Substitutions in an antibody Fv designed against an HTH merR-type domain-containing protein

The target was an HTH merR-type domain-containing protein from Bacteroidota, possibly a single domain of it: MPYFCAMNIQLPDKLYYSIGEVAKAFNVNTSLIRYWEQEFAILKPKKNKKGNRYFTPEDIKNLKMIYHLVKEKGYTLDGAKIALTTNPKVSETMAMIDRLTFVKNELLKLKASLVERKESE

The starting binder was an antibody Fv: VH: QVQLQQSGPRLVRPSQTLSLTCAISGDSISTDSYFWSWIRQSPSRGLEWLGRTLAGFTGLNDYAVSVKSRITVNPDTSRNQFTLQLNSVTPEDTALYYCARESLEQRALDIWGQGTLVTVSS VL: QSALTQPASVSGSPGQSITISCTGTSSDVKYGKYVSWYQQHPDKAPKVLLYEVSKRPSGVSSRFSGSKSGNTASLTISGLQAEDQADYHCSSYLSSSIMVFGGGTKLTVL

Predicted starting complex, target first:
């Protein structure tokens, strides 16, 4: 289930994420995140005057797609670039799996709260 | 004190597979800050980058067009080494072969092995 | 012929400055951003001198500097010394993932 592993990457809800937060969540070095920023035009994190990167939730969605294609599906960088721009099925599939992952996580939270109430009795 | 130590046969017959190994010390091949690359050098063609691998990212194995149909670069995480396999060699593949560490951020080959002269001859 | 053109040889006297050029077939940003230079003494592996056109790794003398103009990158060696006699190679990328080298330049110190 390699696709599940990529889509389980979790970040707290924020307007912006530092490169360190992103690298930690993806379990990769910041060097790889910087490398992908240079290679994939859909990654457009903001930079301050000191050059620090701030990633948006849209950037995180795009990073998940890149990670899935390259790490889990074995696409070359050029193949992944083409897939992200010309194949709407890839984008639609990732969006559907994001929705399903959200629902799954909400159900797990509910299950955990029901177990907690039972034990406190 | 990262070092790359090469090994492999120095004589290969035409049509056979050239296999070389590069052992890494002082760093882990599983580090995703570096590609692990092969380069060769001959008097007629100079330095020629052949290909690279990033362990754990099969889509990030990249090969020069000139050898793409014949080359494989494989990481071996259990032995902390990576290999070059070049199939169907001809005398034109005679060269001094180097392994090197290719930095993702610098986009440069910052550590090189000692080189292995491989002769392809009957 | 390689995608990066270097002069076959260059010479200079001790104390002088010399420049080695590396010219691509395109002036695009990709070409000028990721140019690297390597020094290679006889019977030795190459050693990186510069990356990203002008950045020096730790341990590389400040006598080595780099620049670019248009589609030409340049390596400049100031205060030329006998030990600088070597082959010099430039490299860049043809695409996102494919590295290429120039033909190399033999520097002779007179």

Numbering is sequential along each chain. Binder residues are marked VH or VL, and unmarked residues belong to the target. Every structure and effect described here was predicted, and none was measured.

The site was largely helical. Leu32, Tyr35, Trp36 and Val70 offered a hydrophobic surface, bordered by polar residues including Asn29, Ser31, Arg34 and Glu39. The VH loops made most of the starting contacts, while VL added hydrogen bonds. Each round began from the best design so far and was judged against it.

Round 1 introduced VH E102W in CDR-H3, where the glutamate had no stable target contact. The predicted effect on binding was strongly unfavorable. The variant could not be placed reliably on the target, so contacts offered no explanation.

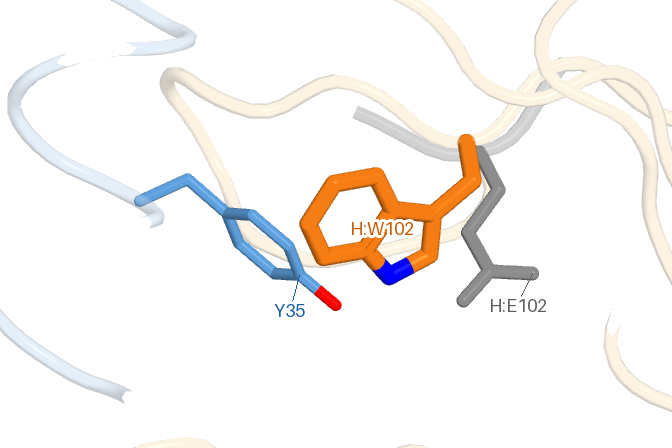
VH E102W overlaid on the earlier pose near Tyr35, with the old side chain gray, the new one orange and target residues blue. Only one of the repeated predictions is pictured each time, with dashes for its possible hydrogen bonds; the text counts only contacts that most of the models share.

Round 2 made VH L54N in CDR-H2, where the leucine grazed Leu32. Engagement was predicted to be impaired. No dependable pose emerged, but a polar amide may have been a poor neighbor for the hydrophobic Leu32.

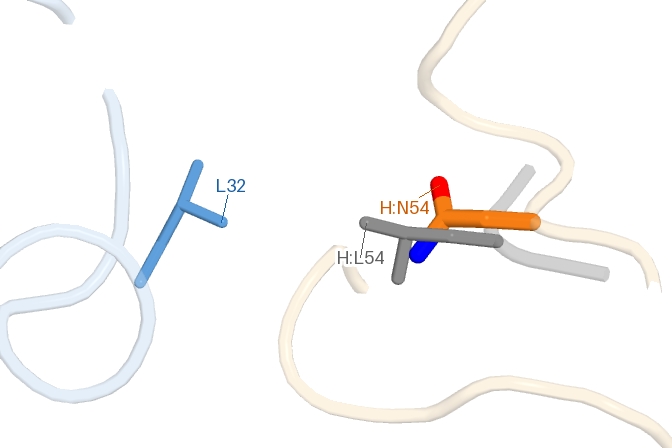
VH L54N beside Leu32.

Round 3 tested VH R107K in CDR-H3, where the arginine lay against Tyr35 and formed a salt bridge with Glu39. The lysine form was expected to grip less tightly. Its placement was uncertain, but positive charge alone seemed insufficient, perhaps because lysine lacks arginine's reach and flat guanidinium group.

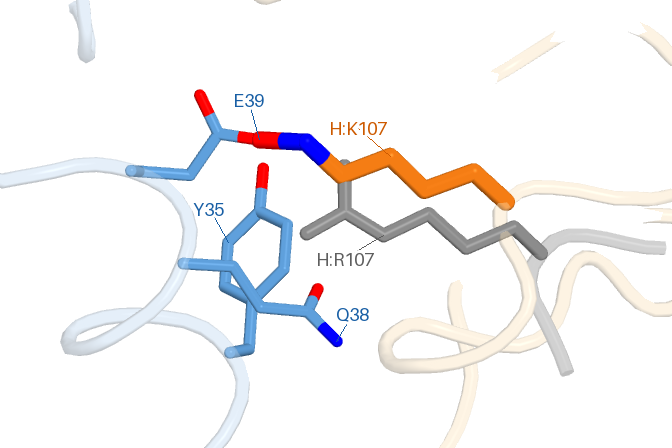
VH R107K with Tyr35, Gln38 and Glu39.

Round 4 combined VH R52Y and VH R107I, replacing a CDR-H2 arginine hydrogen-bonded to Tyr35 and the arginine that met Tyr35 and Glu39. The computed verdict was strongly unfavorable. No clear binding mode remained. Lost polar contacts were a plausible cause, though neither substitution could be blamed individually.

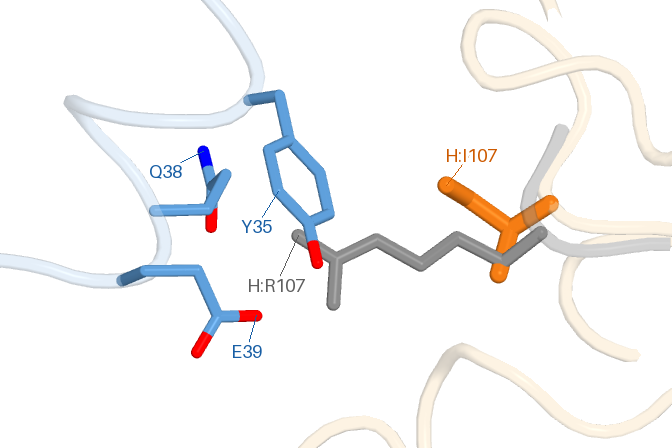
VH R107I overlaid on the earlier pose, with Tyr35, Gln38 and Glu39.

Round 5 made VH D32N in CDR-H1, where the aspartate touched Val28, Asn29 and Leu32 and hydrogen-bonded to the Asn29 backbone. Engagement was predicted to be enhanced, and the substitution was carried forward. Asparagine kept the hydrogen bond and the Val28 contact, and VH Phe57 now reached Val28 too. A neutral amide was probably easier to bury beside hydrophobic residues than a carboxylate.

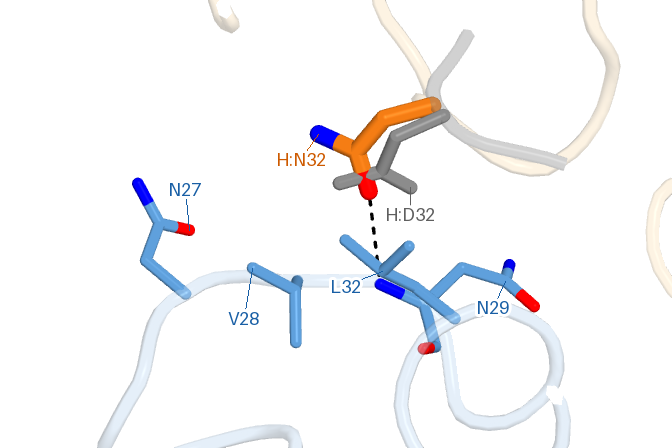
VH D32N with Asn27, Val28, Asn29 and Leu32.

Round 6 tested VH E105D in CDR-H3. The glutamate rested against Ser31 and Arg34, with a hydrogen bond to the first and a salt bridge to the second. The aspartate form was modelled as gripping about as tightly and was not adopted. It lost the packing but kept both polar interactions, suggesting that these mattered more than length. VH Phe57 also gained contact with Val70.

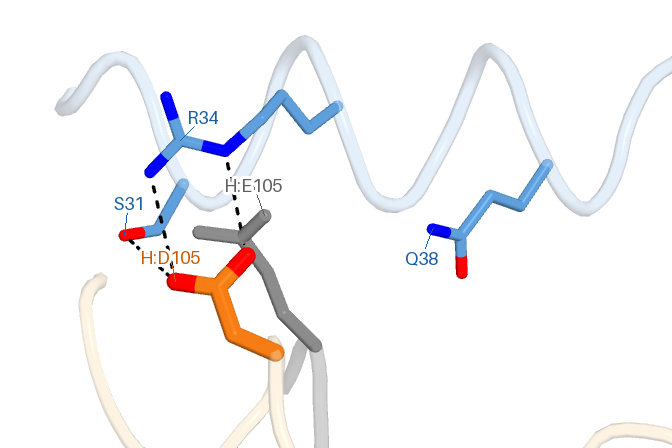
VH E105D with Ser31, Arg34 and Gln38.

Round 7 paired VH E105Y, at that same glutamate, with VL S96D, at a CDR-L3 serine hydrogen-bonded to Asp78. The prediction was strongly unfavorable. The complex had no trustworthy arrangement. Losing the Arg34 salt bridge or placing an acid near Asp78 could each have contributed.

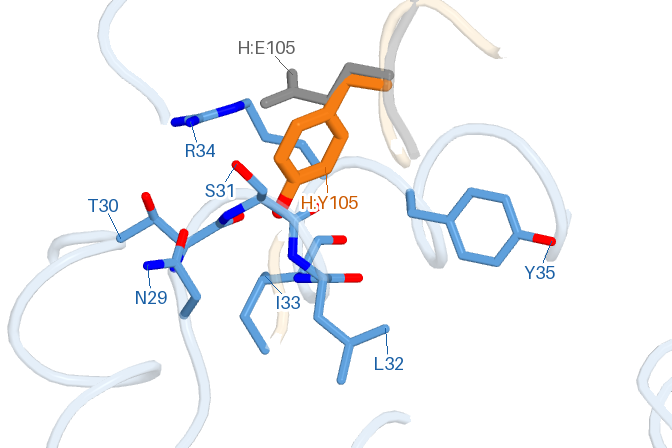
VH E105Y overlaid on the earlier pose, with target residues Asn29 through Tyr35.

Round 8 replaced the glutamate partner of Ser31 and Arg34 through VH E105H. Engagement was expected to be impaired. The pose was unresolved, but a mostly neutral histidine presumably could not replace the attraction to Arg34.

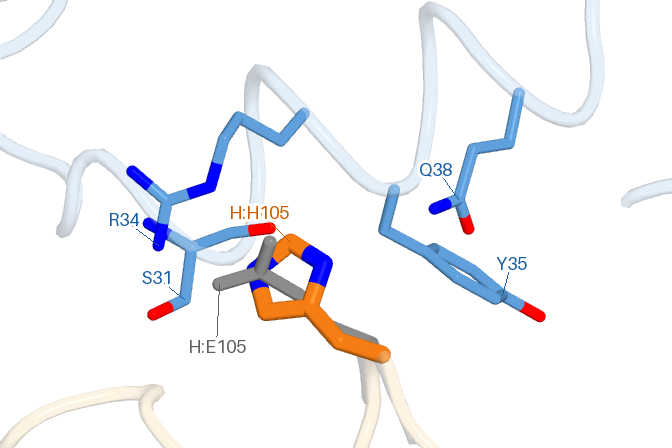
VH E105H with Ser31, Arg34, Tyr35 and Gln38.

Round 9 introduced VH T58D in CDR-H2, where the threonine brushed Val70, Lys71 and Gly74. This form was predicted to grip far less tightly. With no reliable pose, the cause remained unclear, although the nearby Lys71 was apparently not enough to make an acid welcome.

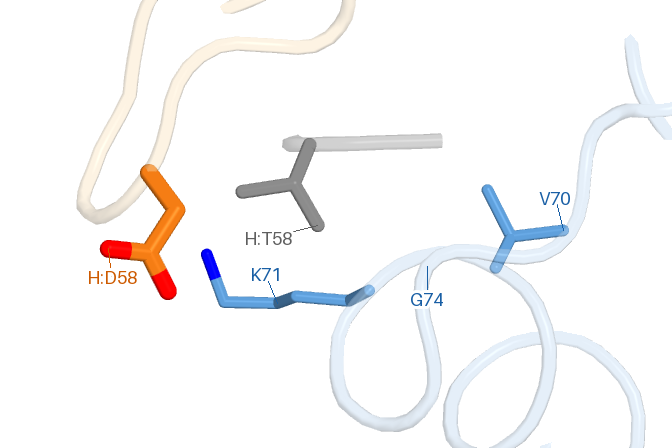
VH T58D overlaid on the earlier pose, with Val70, Lys71 and Gly74.

Round 10 combined VH S33A in CDR-H1 with VL Y31I in CDR-L1. The serine lightly touched Asn29 and Ser31, and the tyrosine skimmed Glu39 and Lys81. The computed effect was favorable, and both were kept. Alanine retained the light contacts, while isoleucine made no persistent ones. VH Phe57 gained Val70, and VH Arg107 lost a hydrogen bond to Gln38. These shifts neither explained the gain nor showed which substitution produced it.

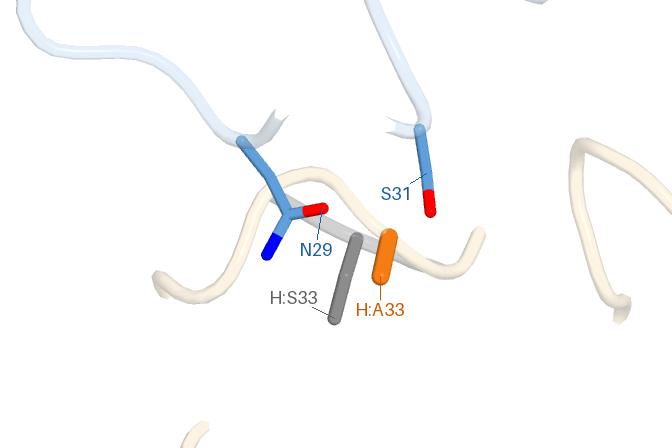
VH S33A with Asn29 and Ser31.

Round 11 made VH L104P in CDR-H3, where the leucine sat against Leu32 and Tyr35. Engagement was predicted to suffer. Proline reached only Tyr35, VH Asn32 lost a contact it had by then made with Leu32, and VH Glu105 lost its hydrogen bond to Ser31. Reduced cover of Leu32 and a constrained backbone probably outweighed new contacts from VH Ala33 and VH Arg107.

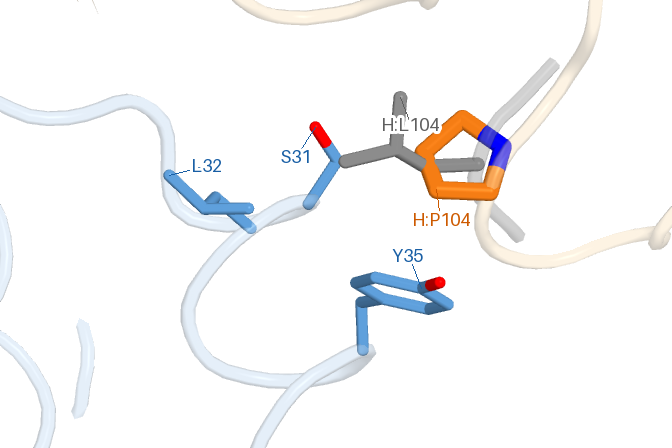
VH L104P with Ser31, Leu32 and Tyr35.

Round 12 tested VH L60W in CDR-H2, where the leucine contacted Val70 and Leu77. The tryptophan form was expected to hold the target far less tightly. It kept both contacts and added Leu32, Tyr35 and Trp36, but VH Phe57 lost Tyr67. The rigid indole may have crowded the surface despite touching more of it.

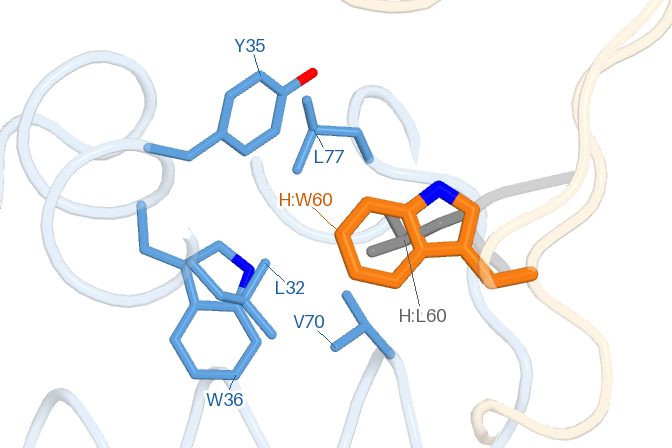
VH L60W with Leu32, Tyr35, Trp36, Val70 and Leu77.

Round 13 made VH L60M at the same leucine beside Val70 and Leu77. The predicted effect was favorable, and the substitution was retained. Methionine gave up Leu77, kept Val70 and reached Leu32, Tyr35 and Trp36 with no losses elsewhere. Since tryptophan had reached these too, the advantage probably lay in the fit of a slender, flexible side chain.

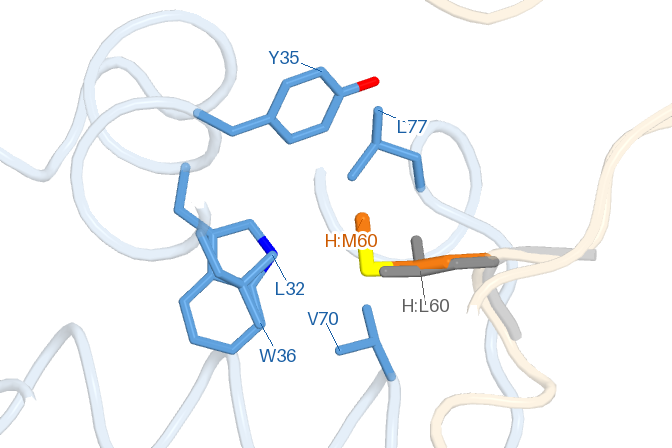
VH L60M with Leu32, Tyr35, Trp36, Val70 and Leu77.

Round 14 applied VH E102W to the updated design, whose glutamate still lacked a stable target contact. Engagement was predicted to be impaired. Tryptophan lay against Tyr35, VH Ala33 gained Asn29 and VH Leu104 gained Ser31, but VL Ser96 lost hydrogen bonds to Glu39 and Lys81. The added bulk may have shifted the binder at the expense of VL.

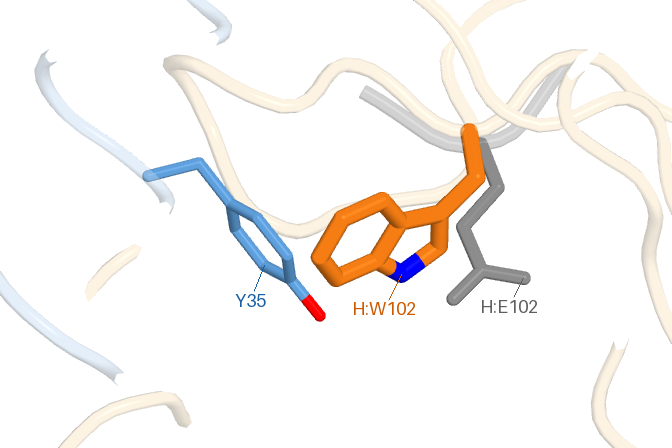
VH E102W beside Tyr35.

Round 15 introduced VH T31N in CDR-H1, where the threonine only grazed Asn29. This form was computed to grip about as tightly and was not kept. Asparagine made the same marginal contact, and VH Ala33 settled against Asn29. The position seemed too peripheral for this exchange to matter.

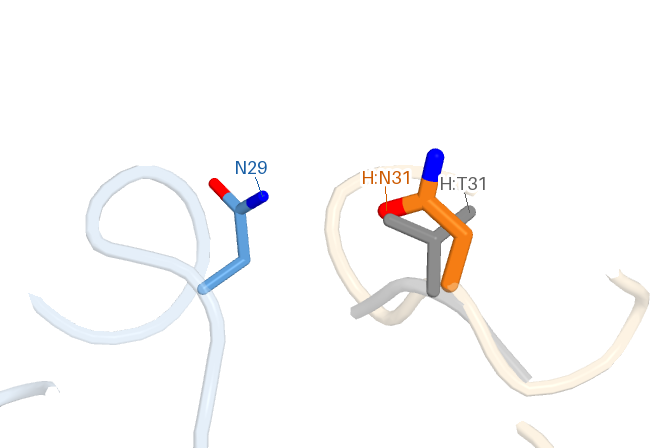
VH T31N beside Asn29.

Round 16 tested VH E105F at the glutamate that still bonded to Ser31 and Arg34. The modelled effect was strongly unfavorable. Phenylalanine leaned on Arg34 and Gln38 but made neither polar interaction. VH Arg107 regained its Gln38 hydrogen bond, while VH Asn32 lost its hold on Val28, Asn29 and Leu32. As with histidine, losing the acid was the likely cause, here perhaps compounded by disturbance of CDR-H1.

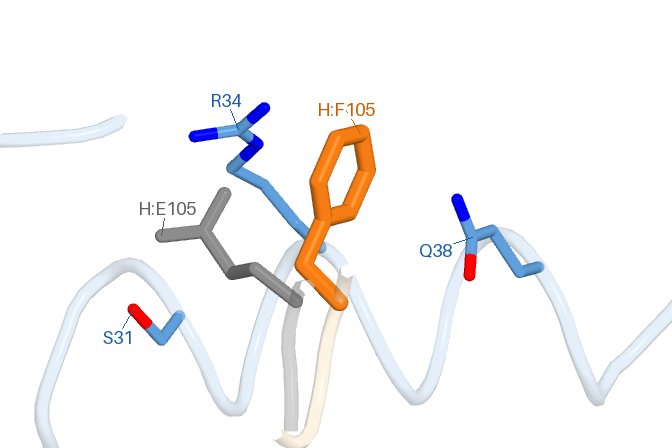
VH E105F with Ser31, Arg34 and Gln38.

Round 17 made VH G59Q in CDR-H2, where the glycine shared a backbone-to-backbone hydrogen bond with Val70. Engagement was expected to weaken. Glutamine touched Gly74 instead, and both VH Leu54 and VH Met60 lost Leu32. The loop may have needed glycine's small size or backbone freedom to sit closely.

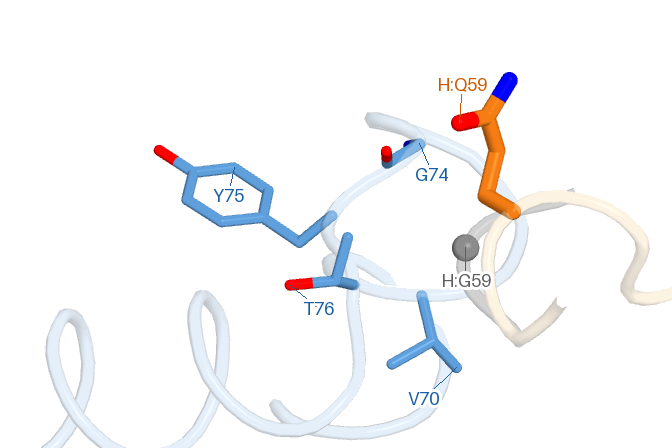
VH G59Q with Val70, Gly74, Tyr75 and Thr76.

The best design overall came from round 13 and carried VH D32N, VH S33A, VH L60M and VL Y31I. It was predicted to bind far better than the start, with moderate confidence in the modelled interface.

Its sequence was: VH: QVQLQQSGPRLVRPSQTLSLTCAISGDSISTNAYFWSWIRQSPSRGLEWLGRTLAGFTGMNDYAVSVKSRITVNPDTSRNQFTLQLNSVTPEDTALYYCARESLEQRALDIWGQGTLVTVSS VL: QSALTQPASVSGSPGQSITISCTGTSSDVKIGKYVSWYQQHPDKAPKVLLYEVSKRPSGVSSRFSGSKSGNTASLTISGLQAEDQADYHCSSYLSSSIMVFGGGTKLTVL

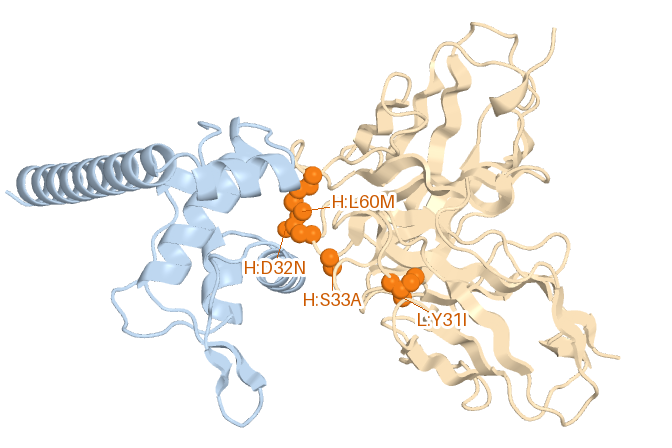
The final complex, with the target pale blue, the binder pale orange and side chains that differ from the start as orange spheres.

The predictions favored well-fitted hydrophobic cover of Leu32, Tyr35, Trp36 and Val70, supplied by VH Phe35, VH Leu54, VH Phe57, VH Leu104 and a flexible methionine at VH 60. Around this core they favored a neutral amide at VH 32 facing the Asn29 backbone, either acid at VH 105 for Ser31 and Arg34, arginine at VH 107 for Tyr35 and Glu39, and glycine at VH 59 against Val70. Hydrogen bonds from VH Arg52, the VH Gly56 backbone and VL Ser96 completed the interface, though none of these positions was tested alone, and VH Ala33 and VL Ile31 were supported only as a pair. The predictions argued against tryptophan at VH 60 or VH 102, asparagine at VH 54, aspartate at VH 58, proline at VH 104, and trading the VH 105 salt bridge for aromatic packing.